Designing a nanobody against an Actinomadura RPN8/RPN11 protein

The target was the proteasome lid subunit RPN8/RPN11 from Actinomadura, or possibly one domain of it.

Target sequence: MLTIERAIVDKIIAHARADHPDEACGIVAGPEGSDRPARFIPMTNAERSPTYHSFDNDEWFRVANEMFDNDEEMIVHYHSHTSTEAYPSRTDLDYLRSSLADPRVHRVIVSTQAPDEVEFRSYLLVDGEPVEEEVQIVESYG

The site centered on a helical face bearing Trp60, Phe61 and Phe68, and on a loop running from Ser99 to Arg104. The binder was a nanobody, numbered sequentially rather than by an antibody scheme.

Starting nanobody: EVQLVESGGGVVQPGGSLRLSCVASRIPVRVFTMAWYRQTPGNQRDWLATIFPSGVTEYADSVKGRFTVSRDNAKNTVYLQMNSLRPEDTALYYCRDLELDYWGQGTLVTVSS

Structure prediction before any mutation:
Amino acid sequence: MLTIERAIVDKIIAHARADHPDEACGIVAGPEGSDRPARFIPMTNAERSPTYHSFDNDEWFRVANEMFDNDEEMIVHYHSHTSTEAYPSRTDLDYLRSSLADPRVHRVIVSTQAPDEVEFRSYLLVDGEPVEEEVQIVESYG
Amino acid sequence: EVQLVESGGGVVQPGGSLRLSCVASRIPVRVFTMAWYRQTPGNQRDWLATIFPSGVTEYADSVKGRFTVSRDNAKNTVYLQMNSLRPEDTALYYCRDLELDYWGQGTLVTVSS
Repeated sequence: MLTIERAIVDKIIAHARADHPDEACGIVAGPEGSDRPARFIPMTNAERSPTYHSFDNDEWFRVANEMFDNDEEMIVHYHSHTSTEAYPSRTDLDYLRSSLADPRVHRVIVSTQAPDEVEFRSYLLVDGEPVEEEVQIVESYG
Repeated sequence: EVQLVESGGGVVQPGGSLRLSCVASRIPVRVFTMAWYRQTPGNQRDWLATIFPSGVTEYADSVKGRFTVSRDNAKNTVYLQMNSLRPEDTALYYCRDLELDYWGQGTLVTVSS
């Protein structure tokens, strides 16, 4: 289950809408060892990557060092789909089934294909396979 | 400018142990996905083990139970503890950053009687 503040969900959706029809991506960092998304970090989608959702290397280098300095880690990785549903694409599945995906990172997919009804779904790796998980939206963490 | 430097390779008898080190510069190993690979003569590099920022570890079947990946964040170092070494473990061992795709130069392990 992903527990996430409404304010952060709204920022993810706003980024996806703003970048439509281009795919958006980014992360939400949180305190190391927590499962609490706390700091929204929109990222540049590096289209030249083997995956559409790879970050620009210089930007990722900067953000990763910043997270290290703040005692943070990536809690959520998100990206958007602009013409398909909020379900992993073939490329997404290839990445998630590889040894490259941290199984503790929540994988959020947002779909902007229906502009009046943006989908927001989350996936975790369970035994190497992506499985949709419940999303609990909260006003604040208790 | 990112550099990964492996060390700890050497000659060891079958059944012996070695600990390899990979010291990283300019990337903190705590927030990057790090992996160990090896290459035998005439073959491609084979994946052995991964340590994720979360601390979760994964292993290739060929080394599971014998090799352990770990890290020391204060020393910015990733380790590969290799136990019960066999002649077929003779290879050049590489550290790799999977996020930015940097490789070290490798450290040679020779297992022979």

Every structure described here, and every gain, loss or lack of change in affinity, was computed rather than measured. Each mutant was compared with its parent, the best design up to that point.

1. Arg30His changed a CDR1 arginine that lay against target Phe68, formed a salt bridge with Glu32 and hydrogen-bonded to the backbone of Met67, Phe68 and Glu72. Predicted affinity decreased sharply. No reliable complex emerged, so the cost of losing those contacts could not be separated from a possible poor fit of the histidine ring.

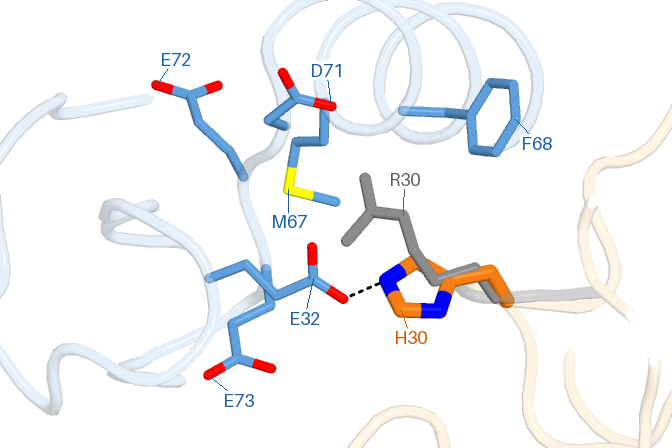
Arg30His near target Glu32, Met67, Phe68 and Glu72, with the old side chain gray, the new one orange and target residues blue. In every panel, a dashed line is a polar contact in that particular model; a bond that most other predictions lack is treated as absent in the text.

2. Phe52Tyr added a hydroxyl to a CDR2 ring that rested on the target loop from Ser99 to Pro103. The change was predicted to be deleterious. Tyrosine hydrogen-bonded to the backbone of target Ser99 but no longer packed against target Leu100. The new bond may not have repaid the cost of partly burying a polar group.

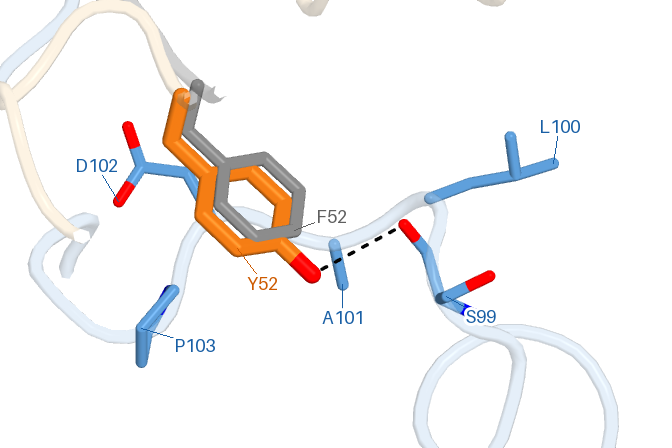
Phe52Tyr beside target residues Ser99 to Pro103.

3. Pro28Val, Arg30Met and Val56Phe were combined. Pro28 had contacted target Asn65 and Phe68, Arg30 the area around Glu32 and Phe68, and Val56, in CDR2, Pro103 and Arg104. This was a much poorer predicted binder. It could not be placed convincingly on the target, and no single change could be blamed.

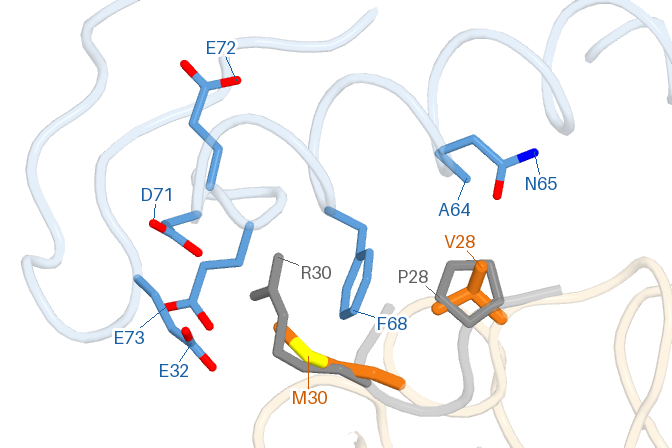
Arg30Met and Pro28Val near target Glu32, Ala64, Asn65 and Phe68.

4. Glu99Leu replaced a CDR3 carboxylate that only grazed target Asn57 and Trp60. The predicted effect was strongly negative. Leucine packed against Trp60, and binder Phe32 gained contact with target Phe61, so the added contacts did not explain the result. The position may have suited a polar group better.

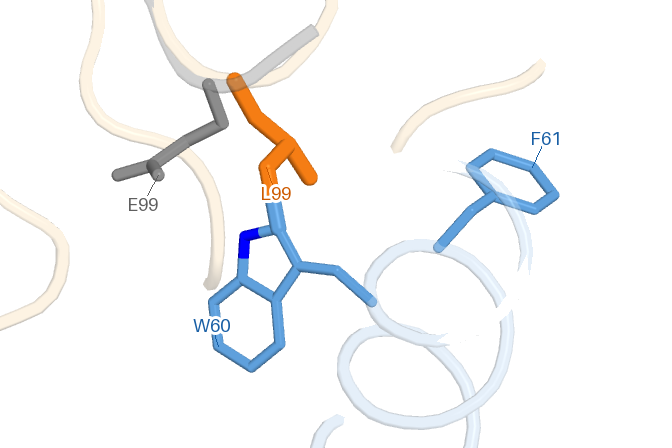
Glu99Leu with target Trp60 and Phe61.

5. Glu99Asp shortened that same lightly touching side chain while keeping its charge. Predicted affinity increased, and the mutant became the parent. Aspartate brushed target Thr51, Tyr52 and His53 as well as Asn57 and Trp60, while binder Pro28 lost contact with Asn65. The shorter acid perhaps fitted more easily among these polar and aromatic groups.

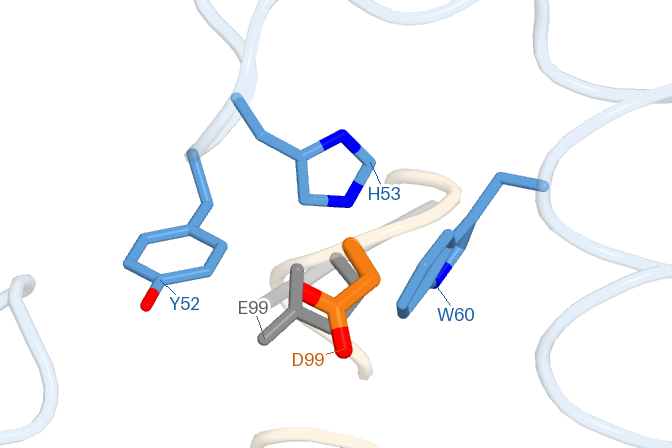
Glu99Asp with target Tyr52, His53 and Trp60.

6. Leu98Ile altered a CDR3 residue in marginal contact with target Thr51, Tyr52 and Leu100. The mutant was a poorer predicted binder. Isoleucine packed against target Leu100, but the binder's own Leu100 lost contact with target Phe61. Branching nearer the backbone may have shifted CDR3, trading one contact for another.

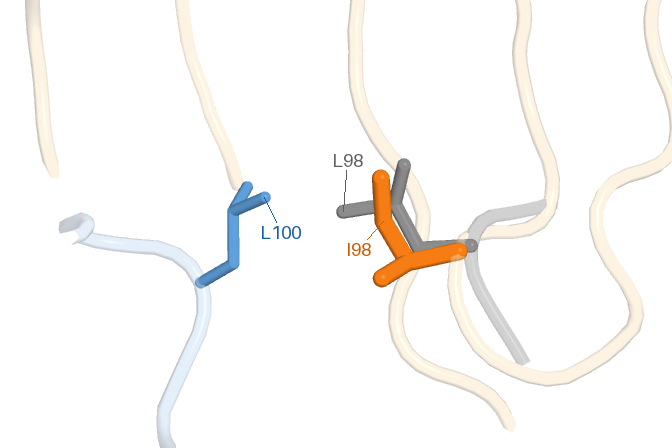
Leu98Ile beside target Leu100.

7. Phe52Tyr, Leu98Gly and Leu100Tyr came together. Phe52 had covered target Leu100 to Pro103, Leu98 had made only light contacts, and binder Leu100 had lain against target Asn57 and Phe61. Predicted affinity decreased. Tyr52 hydrogen-bonded to the backbone of target Ser99 and Ala101, and Tyr100 spread over Phe55, Asp56, Asn57, Trp60 and Phe61, bonding to the Asp56 backbone. However, binder Val56 left target Pro103, and binder Glu58 lost a hydrogen bond to Ser99. Tyr52, already unfavorable alone, or the flexible glycine may have offset the gains.

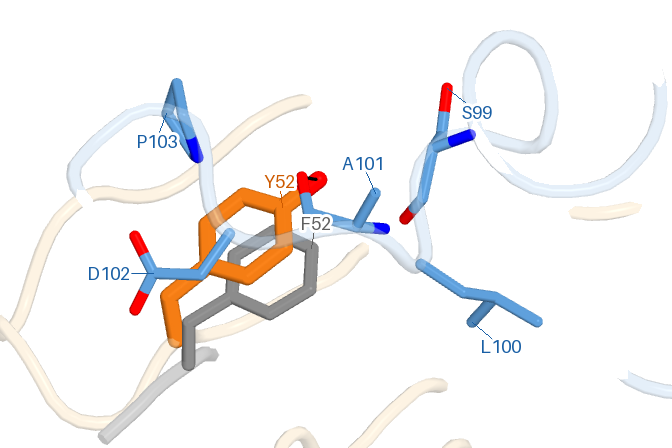
Phe52Tyr with target residues Ser99 to Pro103.

8. Arg26Asn, Val31Ile and Val56Asp changed CDR1 and CDR2. Arg26 had skimmed target Phe61 and Asn65, Val31 had sat on Ala64 and Phe68, and Val56 on Pro103 and Arg104. The set was predicted to be strongly deleterious. Ile31 additionally reached target Met67 and Asp56 kept the valine's partners, but binder Ser54 and Glu58 lost their hydrogen bonds to target Asp102 and Ser99, respectively. A new acid near Asp102 may have disturbed this region, though it was not tested alone.

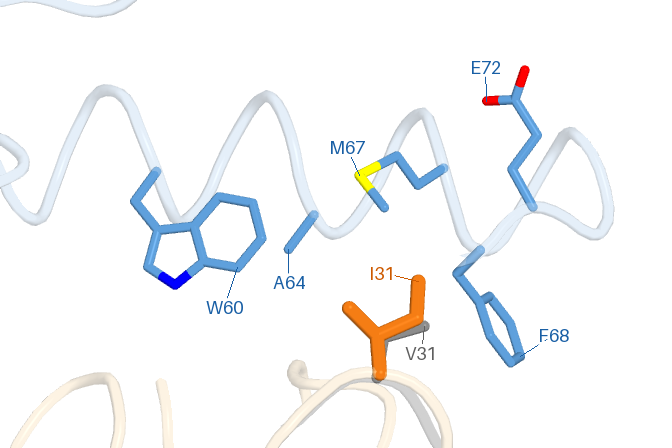
Val31Ile near target Trp60, Ala64, Met67 and Phe68.

9. Phe52Leu, Asp99Leu and Asp101Asn removed the ring over the target loop, the acid near target His53 and Trp60, and another CDR3 acid that grazed Thr51. Predicted affinity decreased greatly, and the binding mode was uncertain. Leucine at position 99 had already fared badly alone, and losing the flat ring at 52 may have added to the cost.

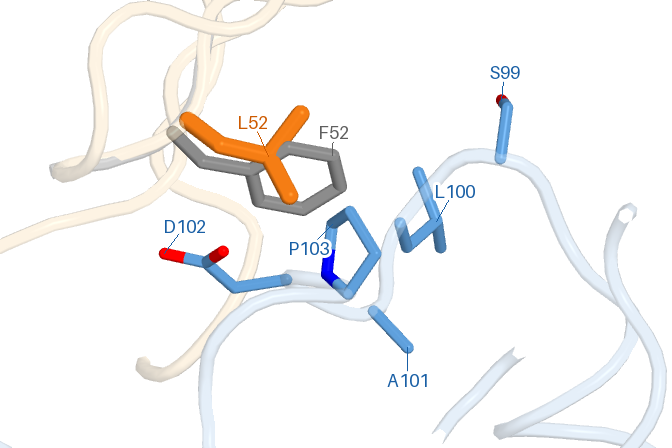
Phe52Leu beside target residues Ser99 to Pro103.

10. Arg30Ala, Leu98Ile and Leu100Phe were made together. Arg30 had held its salt bridge and backbone bonds around target Glu32 and Phe68, Leu98 had lightly touched Thr51, Tyr52 and target Leu100, and binder Leu100 had contacted Asn57 and Phe61. The predicted effect was positive, and all three changes entered the parent. Ala30 kept only Phe68, Ile98 packed against target Leu100, and Phe100 met Asn57, Trp60 and Phe61. Binder Phe32 also reached Trp60 and binder Thr50 bonded to the Ser99 backbone, while Pro28 moved from Phe68 to Phe61 and Ser54 lost some loop contacts. Fuller aromatic packing was a plausible reason, but the credit could not be divided. The polar contacts of Arg30 were evidently dispensable in this combination.

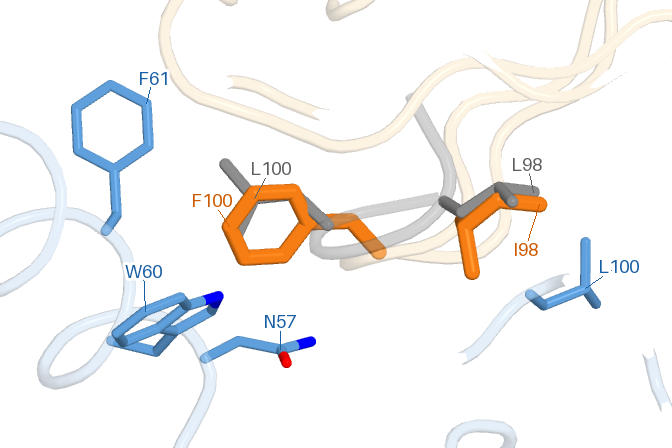
Leu100Phe and Leu98Ile with target Asn57, Trp60, Phe61 and Leu100.

11. Thr50Asn, Ser54Arg and Asp99Pro each replaced a hydrogen-bonding residue. In this parent, Thr50 bonded to the backbone of target Ser99, Ser54 to Arg104, and Asp99 to His53 and Trp60. The combination was predicted to be highly deleterious. Arg54 formed salt bridges with target Asp35 and Glu73 but lay close to the like-charged Arg104. Asn50 made no stable contact, Pro99 merely brushed Trp60, and the nanobody shifted on the target. The lost bonds and charge repulsion probably outweighed the salt bridges.

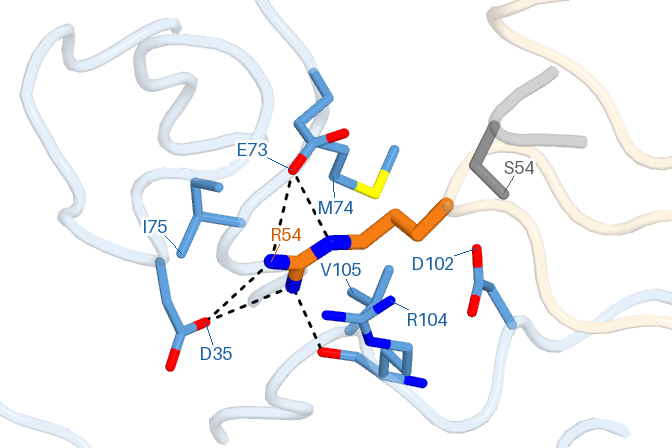
Ser54Arg among target Asp35, Glu73, Asp102 and Arg104.

12. Pro28Arg replaced a CDR1 proline that now rested on target Phe61. The change was predicted to be beneficial and was carried forward. Arginine hydrogen-bonded to target Asn65, lay along Phe68 and formed a salt bridge with Asp69, although binder Ser54 lost its bond to Arg104. The long side chain likely suited this stretch of helix by covering an aromatic ring while delivering its charge to an acid.

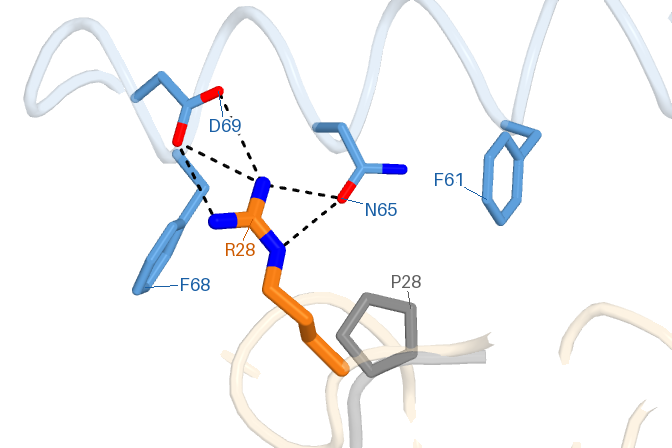
Pro28Arg with target Phe61, Asn65, Phe68 and Asp69.

13. Thr33Met lengthened a CDR1 residue that scarcely reached target Leu100. Predicted affinity decreased. Methionine made no better contact, and binder Thr50 lost its hydrogen bond to the backbone of target Ser99. The extra bulk may have disturbed neighboring residues without adding useful packing.

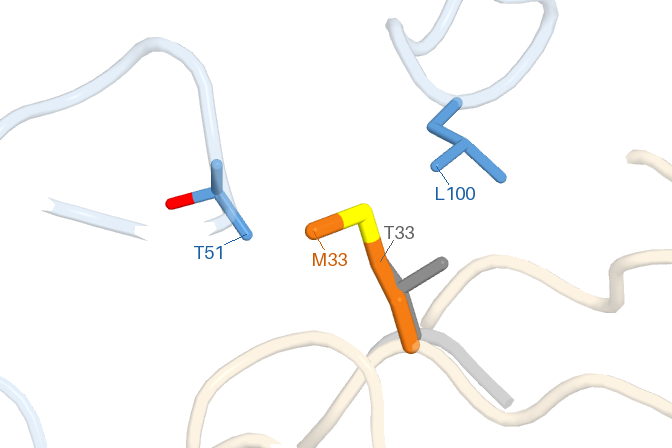
Thr33Met near target Thr51 and Leu100.

14. Phe52Tyr, Ile98Asn and Asp99Tyr changed the ring on the target loop, the isoleucine against target Leu100, and the acid bonded to Trp60. The result was a far poorer predicted binder. Tyr52 again bonded to the loop backbone, and Asn98 made only faint contacts. Tyr99 packed against target Asn57, Trp60 and Phe61, while binder Phe100 lost those same partners, suggesting that the two rings competed for one surface.

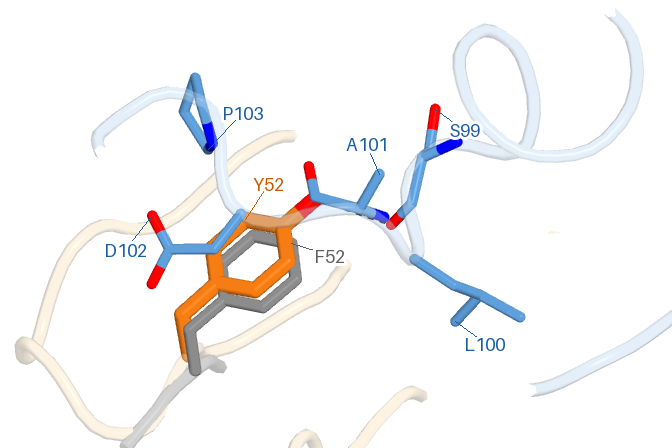
Phe52Tyr against target residues Ser99 to Pro103.

15. Arg26Lys, Phe52Ile and Phe100Lys replaced an arginine that grazed target Phe61, the ring over Leu100 to Pro103, and the ring against Asn57, Trp60 and Phe61. The predicted effect was strongly negative, and no trustworthy complex was obtained. Removing aromatic packing from both parts of the site was a likely cause, although the changes were not separated.

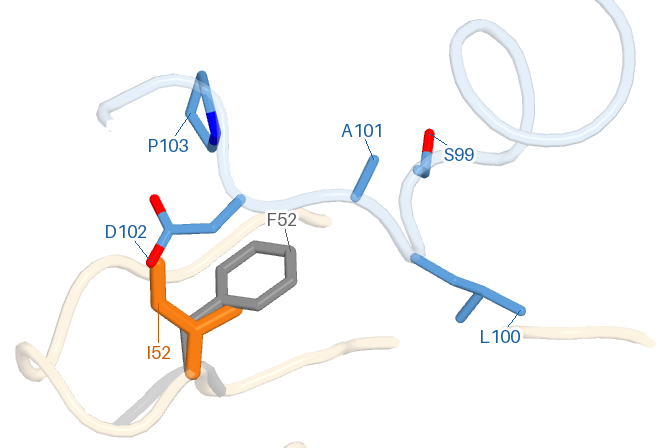
Phe52Ile, laid onto the parent's pose, with target residues Ser99 to Pro103.

The best design was mutant 12, which carried Pro28Arg, Arg30Ala, Leu98Ile, Glu99Asp and Leu100Phe. It was a far better predicted binder than the starting nanobody, and its interface was modelled with confidence.

Final nanobody: EVQLVESGGGVVQPGGSLRLSCVASRIRVAVFTMAWYRQTPGNQRDWLATIFPSGVTEYADSVKGRFTVSRDNAKNTVYLQMNSLRPEDTALYYCRDIDFDYWGQGTLVTVSS

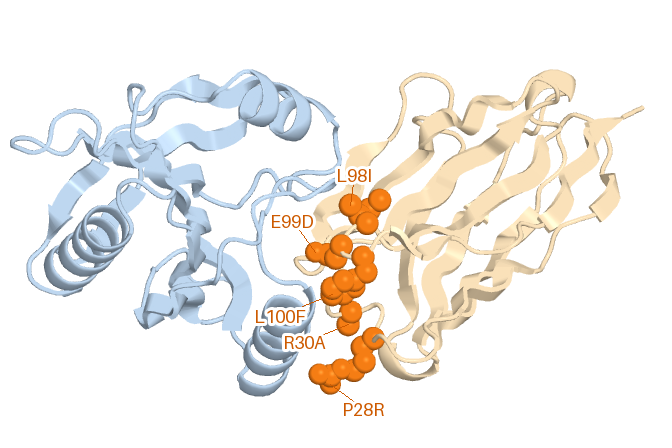
The final complex, with the target pale blue, the binder pale orange and the side chains that differ from the start shown as orange spheres.

On the target helix, the predictions favored nonpolar cover from binder Val31, Phe32 and Phe100 across Trp60, Phe61, Ala64 and Phe68. They also favored arginine at position 28, reaching target Asn65 and Asp69, and a short acid at 99 beside Trp60. Ala30 and Ile98 were accepted together with Phe100, although Ile98 alone was unfavorable.

On the target loop, the predictions favored phenylalanine at binder position 52, flanked by Trp47 and Thr50 at target Ser99, Ser54 at Asp102, and Val56 at Pro103 and Arg104. They argued against histidine at 30, methionine at 33, tyrosine at 52 and leucine at 99. Aliphatic residues at 52, proline or tyrosine at 99, and new charges at 54, 56 or 100 also fared poorly, but were tested only in combinations.